Substitutions in a minibinder against a PA2169 family protein

The target is a PA2169 family four-helix-bundle protein from Sphingobacterium.

Target sequence: MDAVKKTVDLTNQLIGINNDRQTWYTKALNELTGIENLDLKSILEELLEQAKKFANELSPFVVINGQEPATNTTISGRFQFFWSDIRSTLAQLERKQLLVECEQIENTTRDLYKNVLDHAPHLSDKLVTVLQTQVEIHHMSYEKIHALK

Starting binder sequence: SDDDDDDDRRRRVRRQLPRFFADLLAFARQFRINAILNGEAGEDSERELERQMERRIRNFLRSIAAQ

A model of the two together, with the target as the first chain:
Amino acid sequence: MDAVKKTVDLTNQLIGINNDRQTWYTKALNELTGIENLDLKSILEELLEQAKKFANELSPFVVINGQEPATNTTISGRFQFFWSDIRSTLAQLERKQLLVECEQIENTTRDLYKNVLDHAPHLSDKLVTVLQTQVEIHHMSYEKIHALK
Amino acid sequence: SDDDDDDDRRRRVRRQLPRFFADLLAFARQFRINAILNGEAGEDSERELERQMERRIRNFLRSIAAQ
């Protein structure tokens, strides 16, 4: 099997989880109102921008190998109706519950990066460095969510 | 009448949706990454993922209808 193809496919899954993060935080931010939530809004905006940055940093490793970066989320196509329902549901959550759910998305992200770093053979040194740096940056932002709980 | 019971049920369902959604995302991404790592990624594995996601969604919808 082609080690380059496996690397591209795995990188596209990590782009995909960052697309999921972008969708989640965009929907959550659209529903947050009120001056009492400015600190929460600031943290969610940071996580949204981080997810965009992470996807953008990974795209070159897909493009340079002649592939296109993933643009879809995990829940696309026939399951898209859940995105409209999740927006309404996020608007109804209390602050603490919203933080718990954001933490769960970030835990998933950490676990998927770890799975790739621990088990993927033949990742280039450049890609490993990018992934490890993203993991470190992600951990610092994750701690901010945890501190607000 | 027991309108309070209906409101409590709606609140429980609404709290369950974000968790189910997050778990579904995690499941699908873990499934795909593991399929790639095991050399099993392809059309057959994607069809199996769709079947398992459909089953999870159906089970969730039945669970909230029973509440």

All structures and binding effects described here are predicted by computation, not measured in a laboratory.

1. The first design is Arg14→Glu/Ile36→Val/Glu50→Asp. On the binder's first helix, Arg14 touches target Gln92 and Ile36 lies against target Lys6, Asp9, Leu10 and Gln13; on its second, Glu50 forms a salt bridge with target Arg78. The model says these substitutions leave the interface about as strong, so the parent sequence stays. Glu14 still meets Gln92, while the shorter Val36 loses Gln13 and Asp50 loses the bridge, suggesting neither contact is essential.

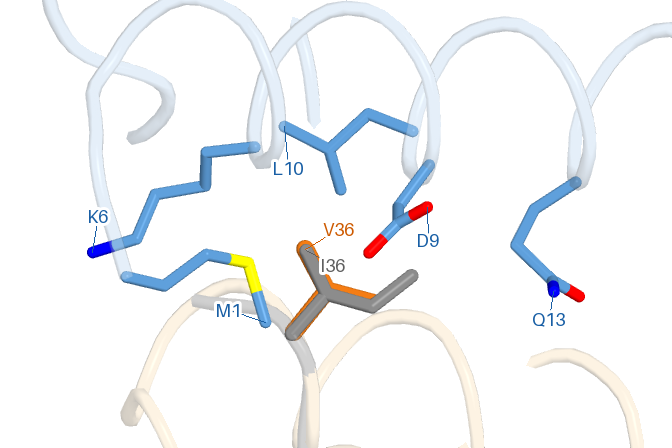
Ile36→Val near target Lys6, Asp9, Leu10 and Gln13, with the old side chain gray, the new one orange and target residues blue. Throughout, dashed lines are the polar contacts of just the one model drawn; the text follows the consensus of the predictions, so the two can differ.

2. Leu37→Gln changes a first-helix residue that rests against target Leu10, His119 and Ala120 and makes a backbone hydrogen bond with target Lys6. The change seems to hurt predicted binding badly and is dropped. The binder adopts a different pose, with Gln37 hydrogen-bonding to target Asn115 and touching His119. A polar amide is probably a poor replacement for leucine's hydrophobic packing.

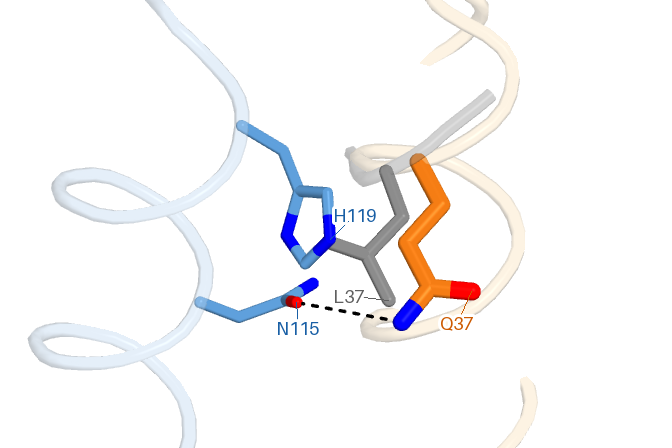
Leu37→Gln near target Asn115 and His119, with the parent binder laid onto the variant's pose.

3. Leu24→Gln replaces a first-helix leucine that only grazes target Ile75. Against the parent sequence, the design is predicted to be equivalent and is not kept. Gln24 meets target Phe79, binder Arg15 reaches target Gln97, and binder Glu50 loses its salt bridge. The leucine apparently has little contact to lose.

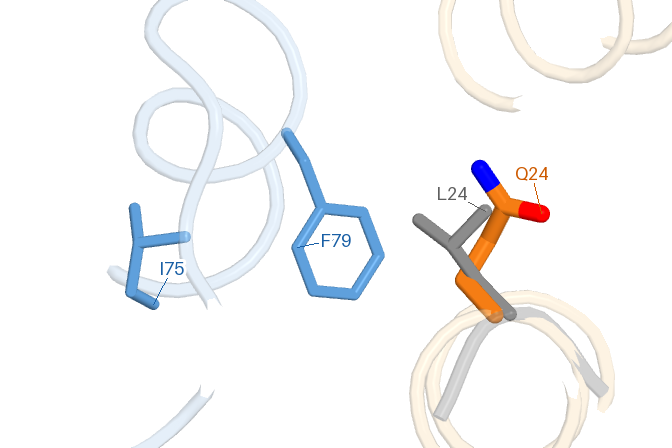
Leu24→Gln near target Ile75 and Phe79.

4. Leu17→Ala/Phe21→His/Ala26→Asp alters the first helix. Binder Leu17 skims target Ile86 and Thr89, Phe21 sits among target Ile75, Phe82, Trp83 and Ile86, and Ala26 touches target Thr108. The model says the combination weakens the interface, and it is discarded. Ala17 grazes Ile86, His21 keeps only Trp83 and Ile86, and Asp26 adds a hydrogen bond to Thr108; binder Leu25 loses target Asp20. A smaller, polar ring in a hydrophobic patch is a plausible cause, though no substitution is isolated.

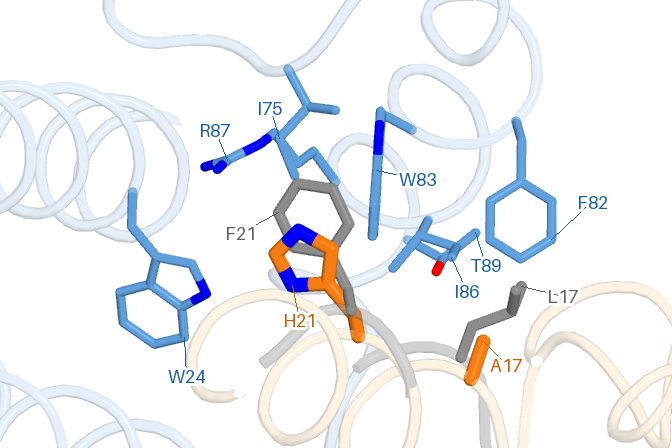
Phe21→His and Leu17→Ala near target Trp24, Ile75, Phe82, Trp83, Ile86 and Thr89.

5. Asn34→His replaces a first-helix residue hydrogen-bonded to target Asn115. The change seems to do nothing to predicted binding, and the parent sequence stands. His34 finds no lasting partner on the target, so the hydrogen bond appears dispensable.

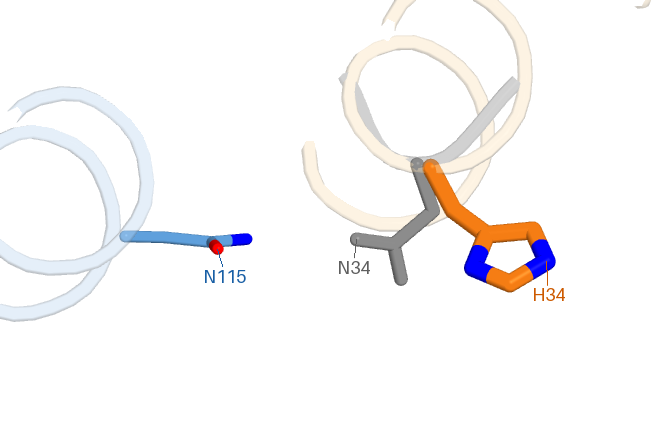
Asn34→His near target Asn115.

6. Ala22→Tyr enlarges a first-helix residue that touches target Ile105. The prediction puts it level with the parent sequence, which is retained. Tyr22 reaches target Trp24 and Thr108 as well as Ile105, and binder Arg15 meets target Gln97. The cost of accommodating a bulky ring may offset the added contact.

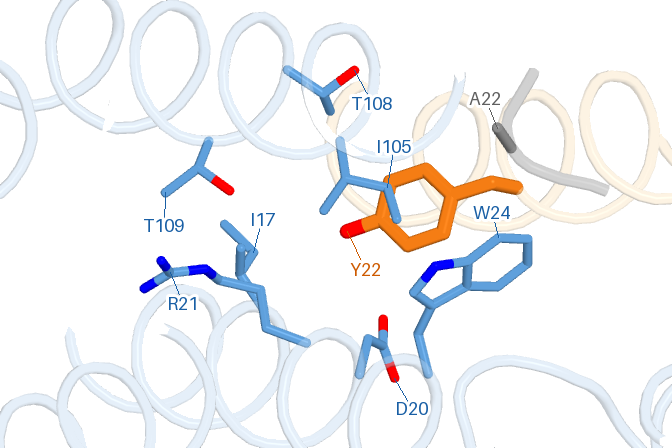
Ala22→Tyr near target Asp20, Trp24, Ile105 and Thr108.

7. Leu37→Ala trims the side chain lying against target Leu10, His119 and Ala120. The model says this greatly weakens the interface, and leucine stays. The binder cannot be placed reliably, so no new contacts can be read. Together with the glutamine result, this suggests that hydrophobic bulk here anchors the pose.

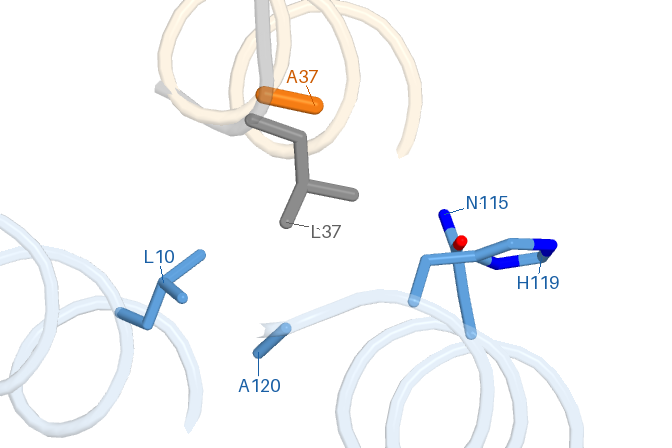
Leu37→Ala laid onto the parent's pose, near target Leu10, Asn115, His119 and Ala120.

8. Ala22→Val puts a branched side chain in place of the alanine beside target Ile105. The change seems to help predicted binding, and this design becomes the parent sequence. Val22 keeps Ile105 and adds target Trp24 and Gln104. It probably fills space that alanine leaves empty, without tyrosine's bulk.

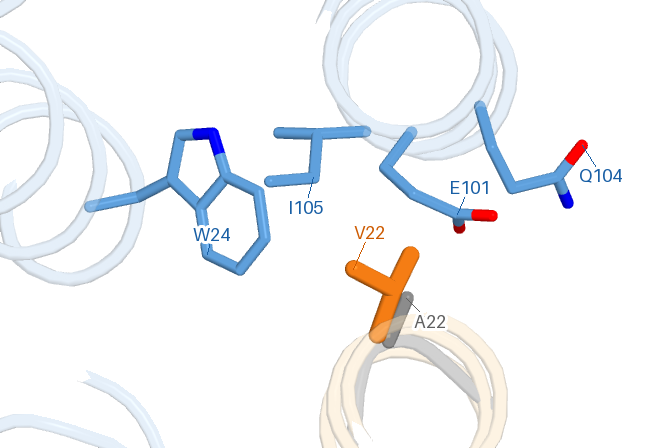
Ala22→Val near target Trp24, Glu101, Gln104 and Ile105.

9. Arg15→Asn/Phe21→Tyr/Val22→Ala alters the first helix. In the parent, Arg15 forms a salt bridge with target Glu94, Phe21 contacts target Trp24, Ile75, Phe82, Trp83 and Ile86, and Val22 contacts target Trp24, Gln104 and Ile105. Against the parent sequence, the design is predicted to be worse and is dropped. Asn15 and Ala22 hardly reach the target, and Tyr21 retains only Ile75 and Trp83. Binder Gln30 gains a hydrogen bond to target Asn115, while binder Pro18 loses target Ile86. Giving up valine probably contributes, and tyrosine's hydroxyl may also suit the hydrophobic patch poorly.

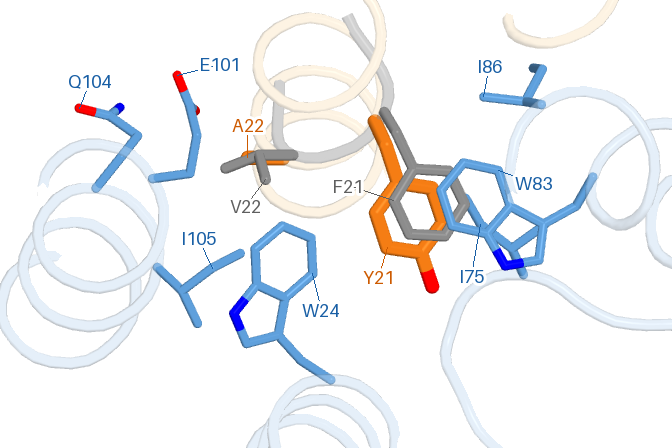
Phe21→Tyr and Val22→Ala near target Trp24, Ile75, Trp83, Ile86, Gln104 and Ile105.

10. Pro18→Ala replaces a first-helix proline touching target Ile86, Thr89 and Leu93. The model says this strengthens the interface, and Ala18 joins Val22 in the parent sequence. Ala18 touches only Leu93; binder Arg11 gains a salt bridge with target Glu94, and binder Glu54 loses target Phe79. The contacts do not clearly explain the gain. Alanine may steady the helix by supplying the backbone hydrogen bond that proline cannot donate.

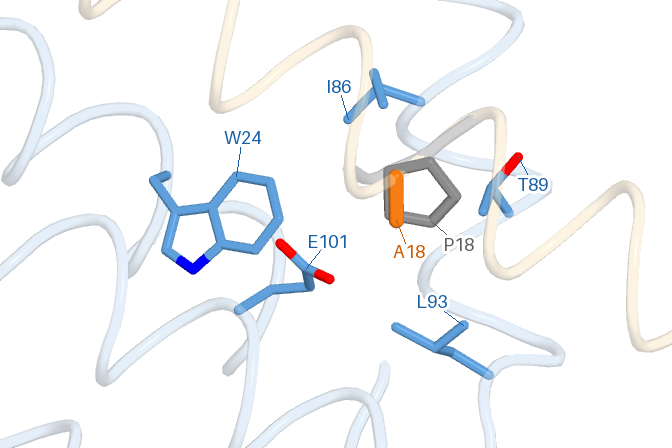
Pro18→Ala near target Trp24, Ile86, Thr89 and Leu93.

11. Glu50→Asp shortens the second-helix acid paired with target Arg78. The change seems to make no difference to predicted binding and is not adopted. Asp50 holds the salt bridge and touches target Phe79, while binder Arg14 meets target Thr89. Either acid appears to fit.

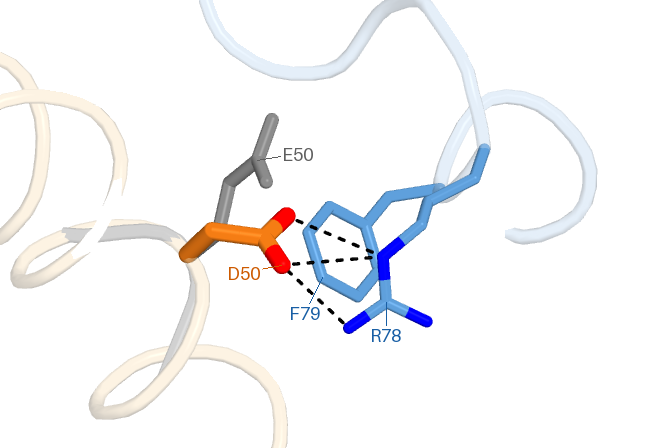
Glu50→Asp near target Arg78 and Phe79.

12. Glu50→Arg reverses the charge of that same partner of target Arg78. The computed result matches the parent sequence, which stays. Arg50 loses the bridge and only brushes target Phe79, while binder Leu17 gains target Phe82 and binder Glu54 regains Phe79. The bridge probably contributes little, or these contacts compensate.

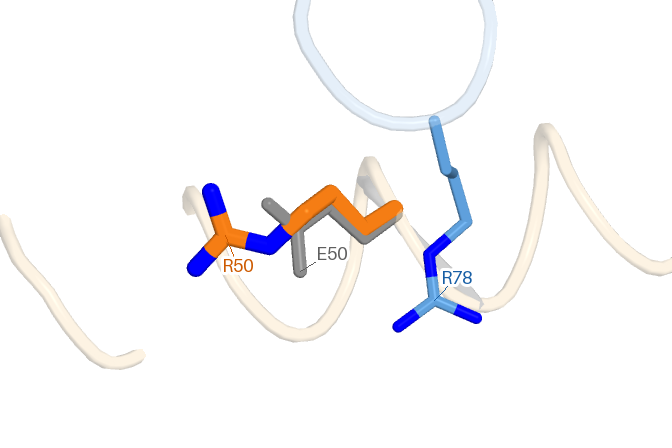
Glu50→Arg near target Arg78.

13. Arg15→Asn removes a first-helix charge that now lies against target Gln97. The model says the interface is about as strong as before, and arginine is retained. Asn15 also touches Gln97, and binder Glu54 meets target Phe79. This position seems to need neither length nor charge.

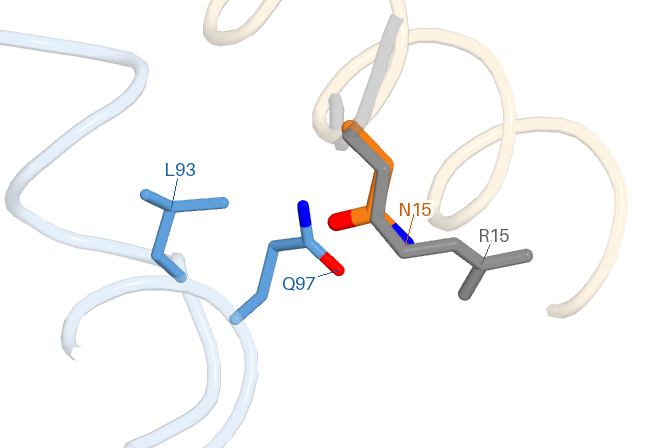
Arg15→Asn near target Leu93 and Gln97.

14. Leu17→Ile/Arg29→Gln/Glu50→Asp spans both helices. Binder Leu17 skims target Asp85 and Thr89, and Glu50 pairs with target Arg78. Arg29, on the first helix, forms a salt bridge with target Asp20, hydrogen-bonds to target Gln13, Thr74 and the Gly16 backbone, and touches target Ile17. The combination seems to help predicted binding, and all three substitutions enter the parent sequence. Binder Ile17 rests on Thr89, and Asp50 keeps its bridge and adds target Phe79. Gln29 hydrogen-bonds to Asp20 and lies against target Ile17, Thr74 and Leu112. Nearby, binder Arg32 gains a hydrogen bond to the Thr74 backbone, binder Val22 reaches target Glu101, and binder Leu25 trades Thr74 for Asp20. A compact neutral amide may be easier to bury than arginine, but this design does not separate the effects.

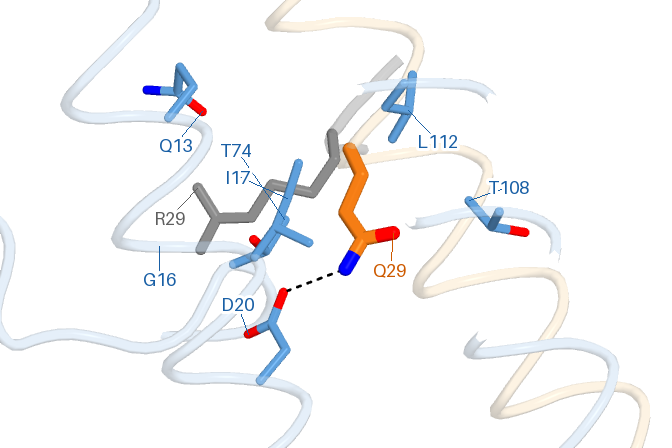
Arg29→Gln near target Gln13, Gly16, Ile17, Asp20, Thr74 and Leu112.

15. Ile17→Ala shortens the binder residue resting on target Thr89. Compared with the parent sequence, it is predicted to be equivalent, so isoleucine stays. Ala17 scarcely reaches Thr89, and binder Phe21 exchanges target Trp24 and Trp83 for Asp85. Isoleucine's packing therefore seems unlikely to explain the previous gain.

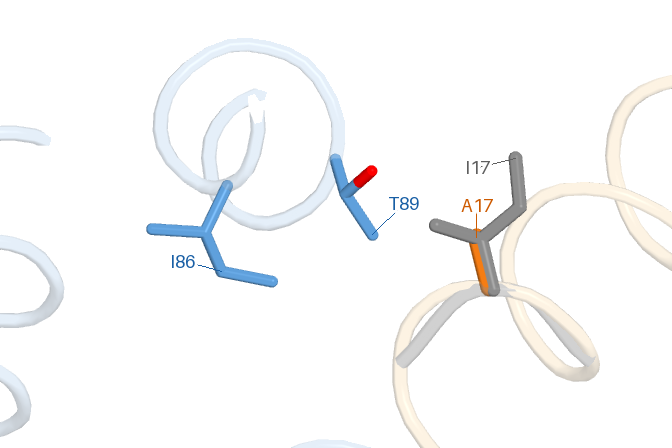
Binder Ile17→Ala near target Ile86 and Thr89.

16. Leu25→Gln puts an amide at a first-helix position touching target Asp20, Ile75 and Trp83. The model says the interface keeps its strength, and the parent sequence is unchanged. Gln25 retains Asp20 and Ile75, binder Arg14 replaces binder Ile17 against target Thr89, and binder Arg32 loses its bond to target Thr74. The partly polar surroundings may explain why either side chain serves.

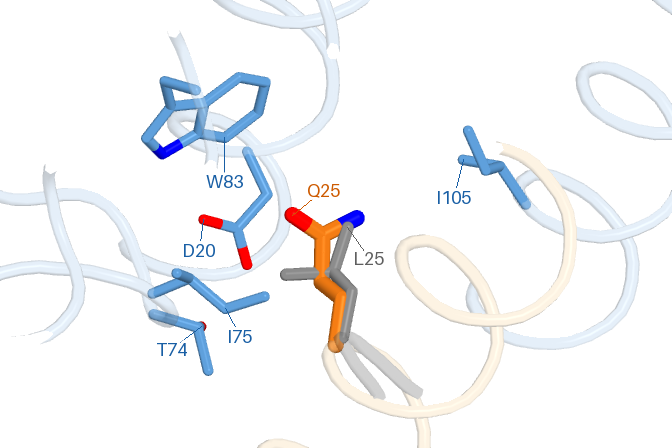
Leu25→Gln near target Asp20, Thr74, Ile75 and Trp83.

17. Asp50→Glu lengthens the second-helix acid that pairs with target Arg78 and touches target Phe79. The change seems to do nothing to predicted binding, and aspartate remains. Glu50 keeps Phe79 but loses the bridge. With positions 17 and 50 both tolerant, Gln29 is the likeliest source of the gain in design 14, although it is never tested alone.

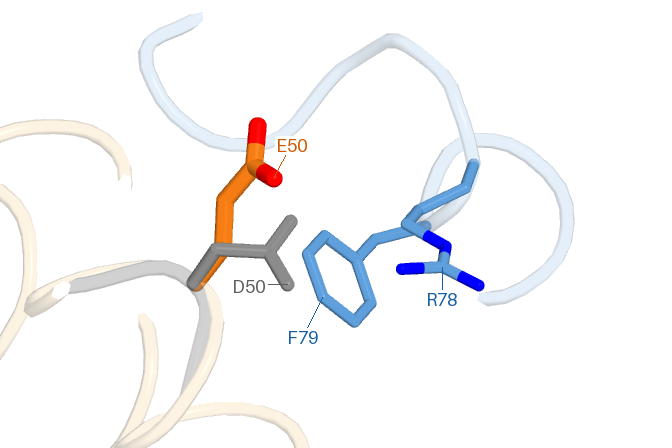
Asp50→Glu near target Arg78 and Phe79.

The best design overall is design 14, which carries Leu17→Ile/Pro18→Ala/Ala22→Val/Arg29→Gln/Glu50→Asp. It has a confidently modelled interface and is predicted to bind far better than the starting binder.

Final binder sequence: SDDDDDDDRRRRVRRQIARFFVDLLAFAQQFRINAILNGEAGEDSERELDRQMERRIRNFLRSIAAQ

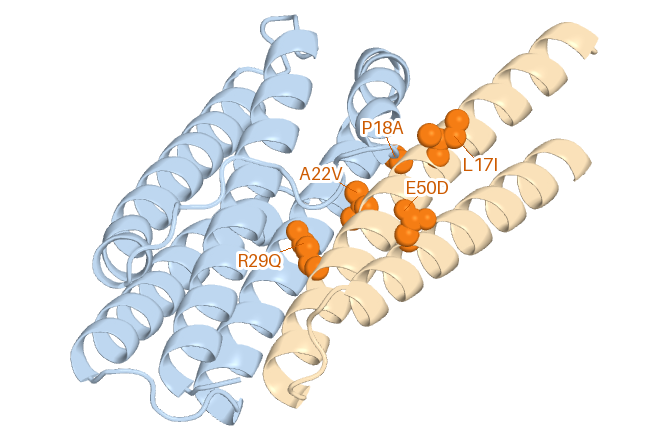
The final complex, with the target pale blue, the binder pale orange and side chains that differ from the start as orange spheres.

The predictions favor a binder whose first helix carries well-separated hydrophobic anchors. The clearest is Leu37, against target Leu10, His119 and Ala120. Phe21, among target Trp24, Ile75, Phe82, Trp83 and Ile86, is probably another, though its replacements always come with other substitutions. Along that helix, the predictions favor a compact hydrophobic valine at 22, a helix-forming alanine at 18 and, less certainly, a neutral glutamine at 29 facing target Asp20. Binder Phe20, Ile33, Met53 and Ile57 also make hydrophobic contacts, but their importance is untested.

Binder positions 14, 15, 17, 24, 25, 34, 36 and 50 tolerate the substitutions tried, and neither the salt bridge at 50 nor the hydrogen bond at 34 appears necessary. The predictions argue against a small or polar residue at 37, proline at 18 and probably a polar ring at 21, and they show no benefit from tyrosine's extra bulk at 22.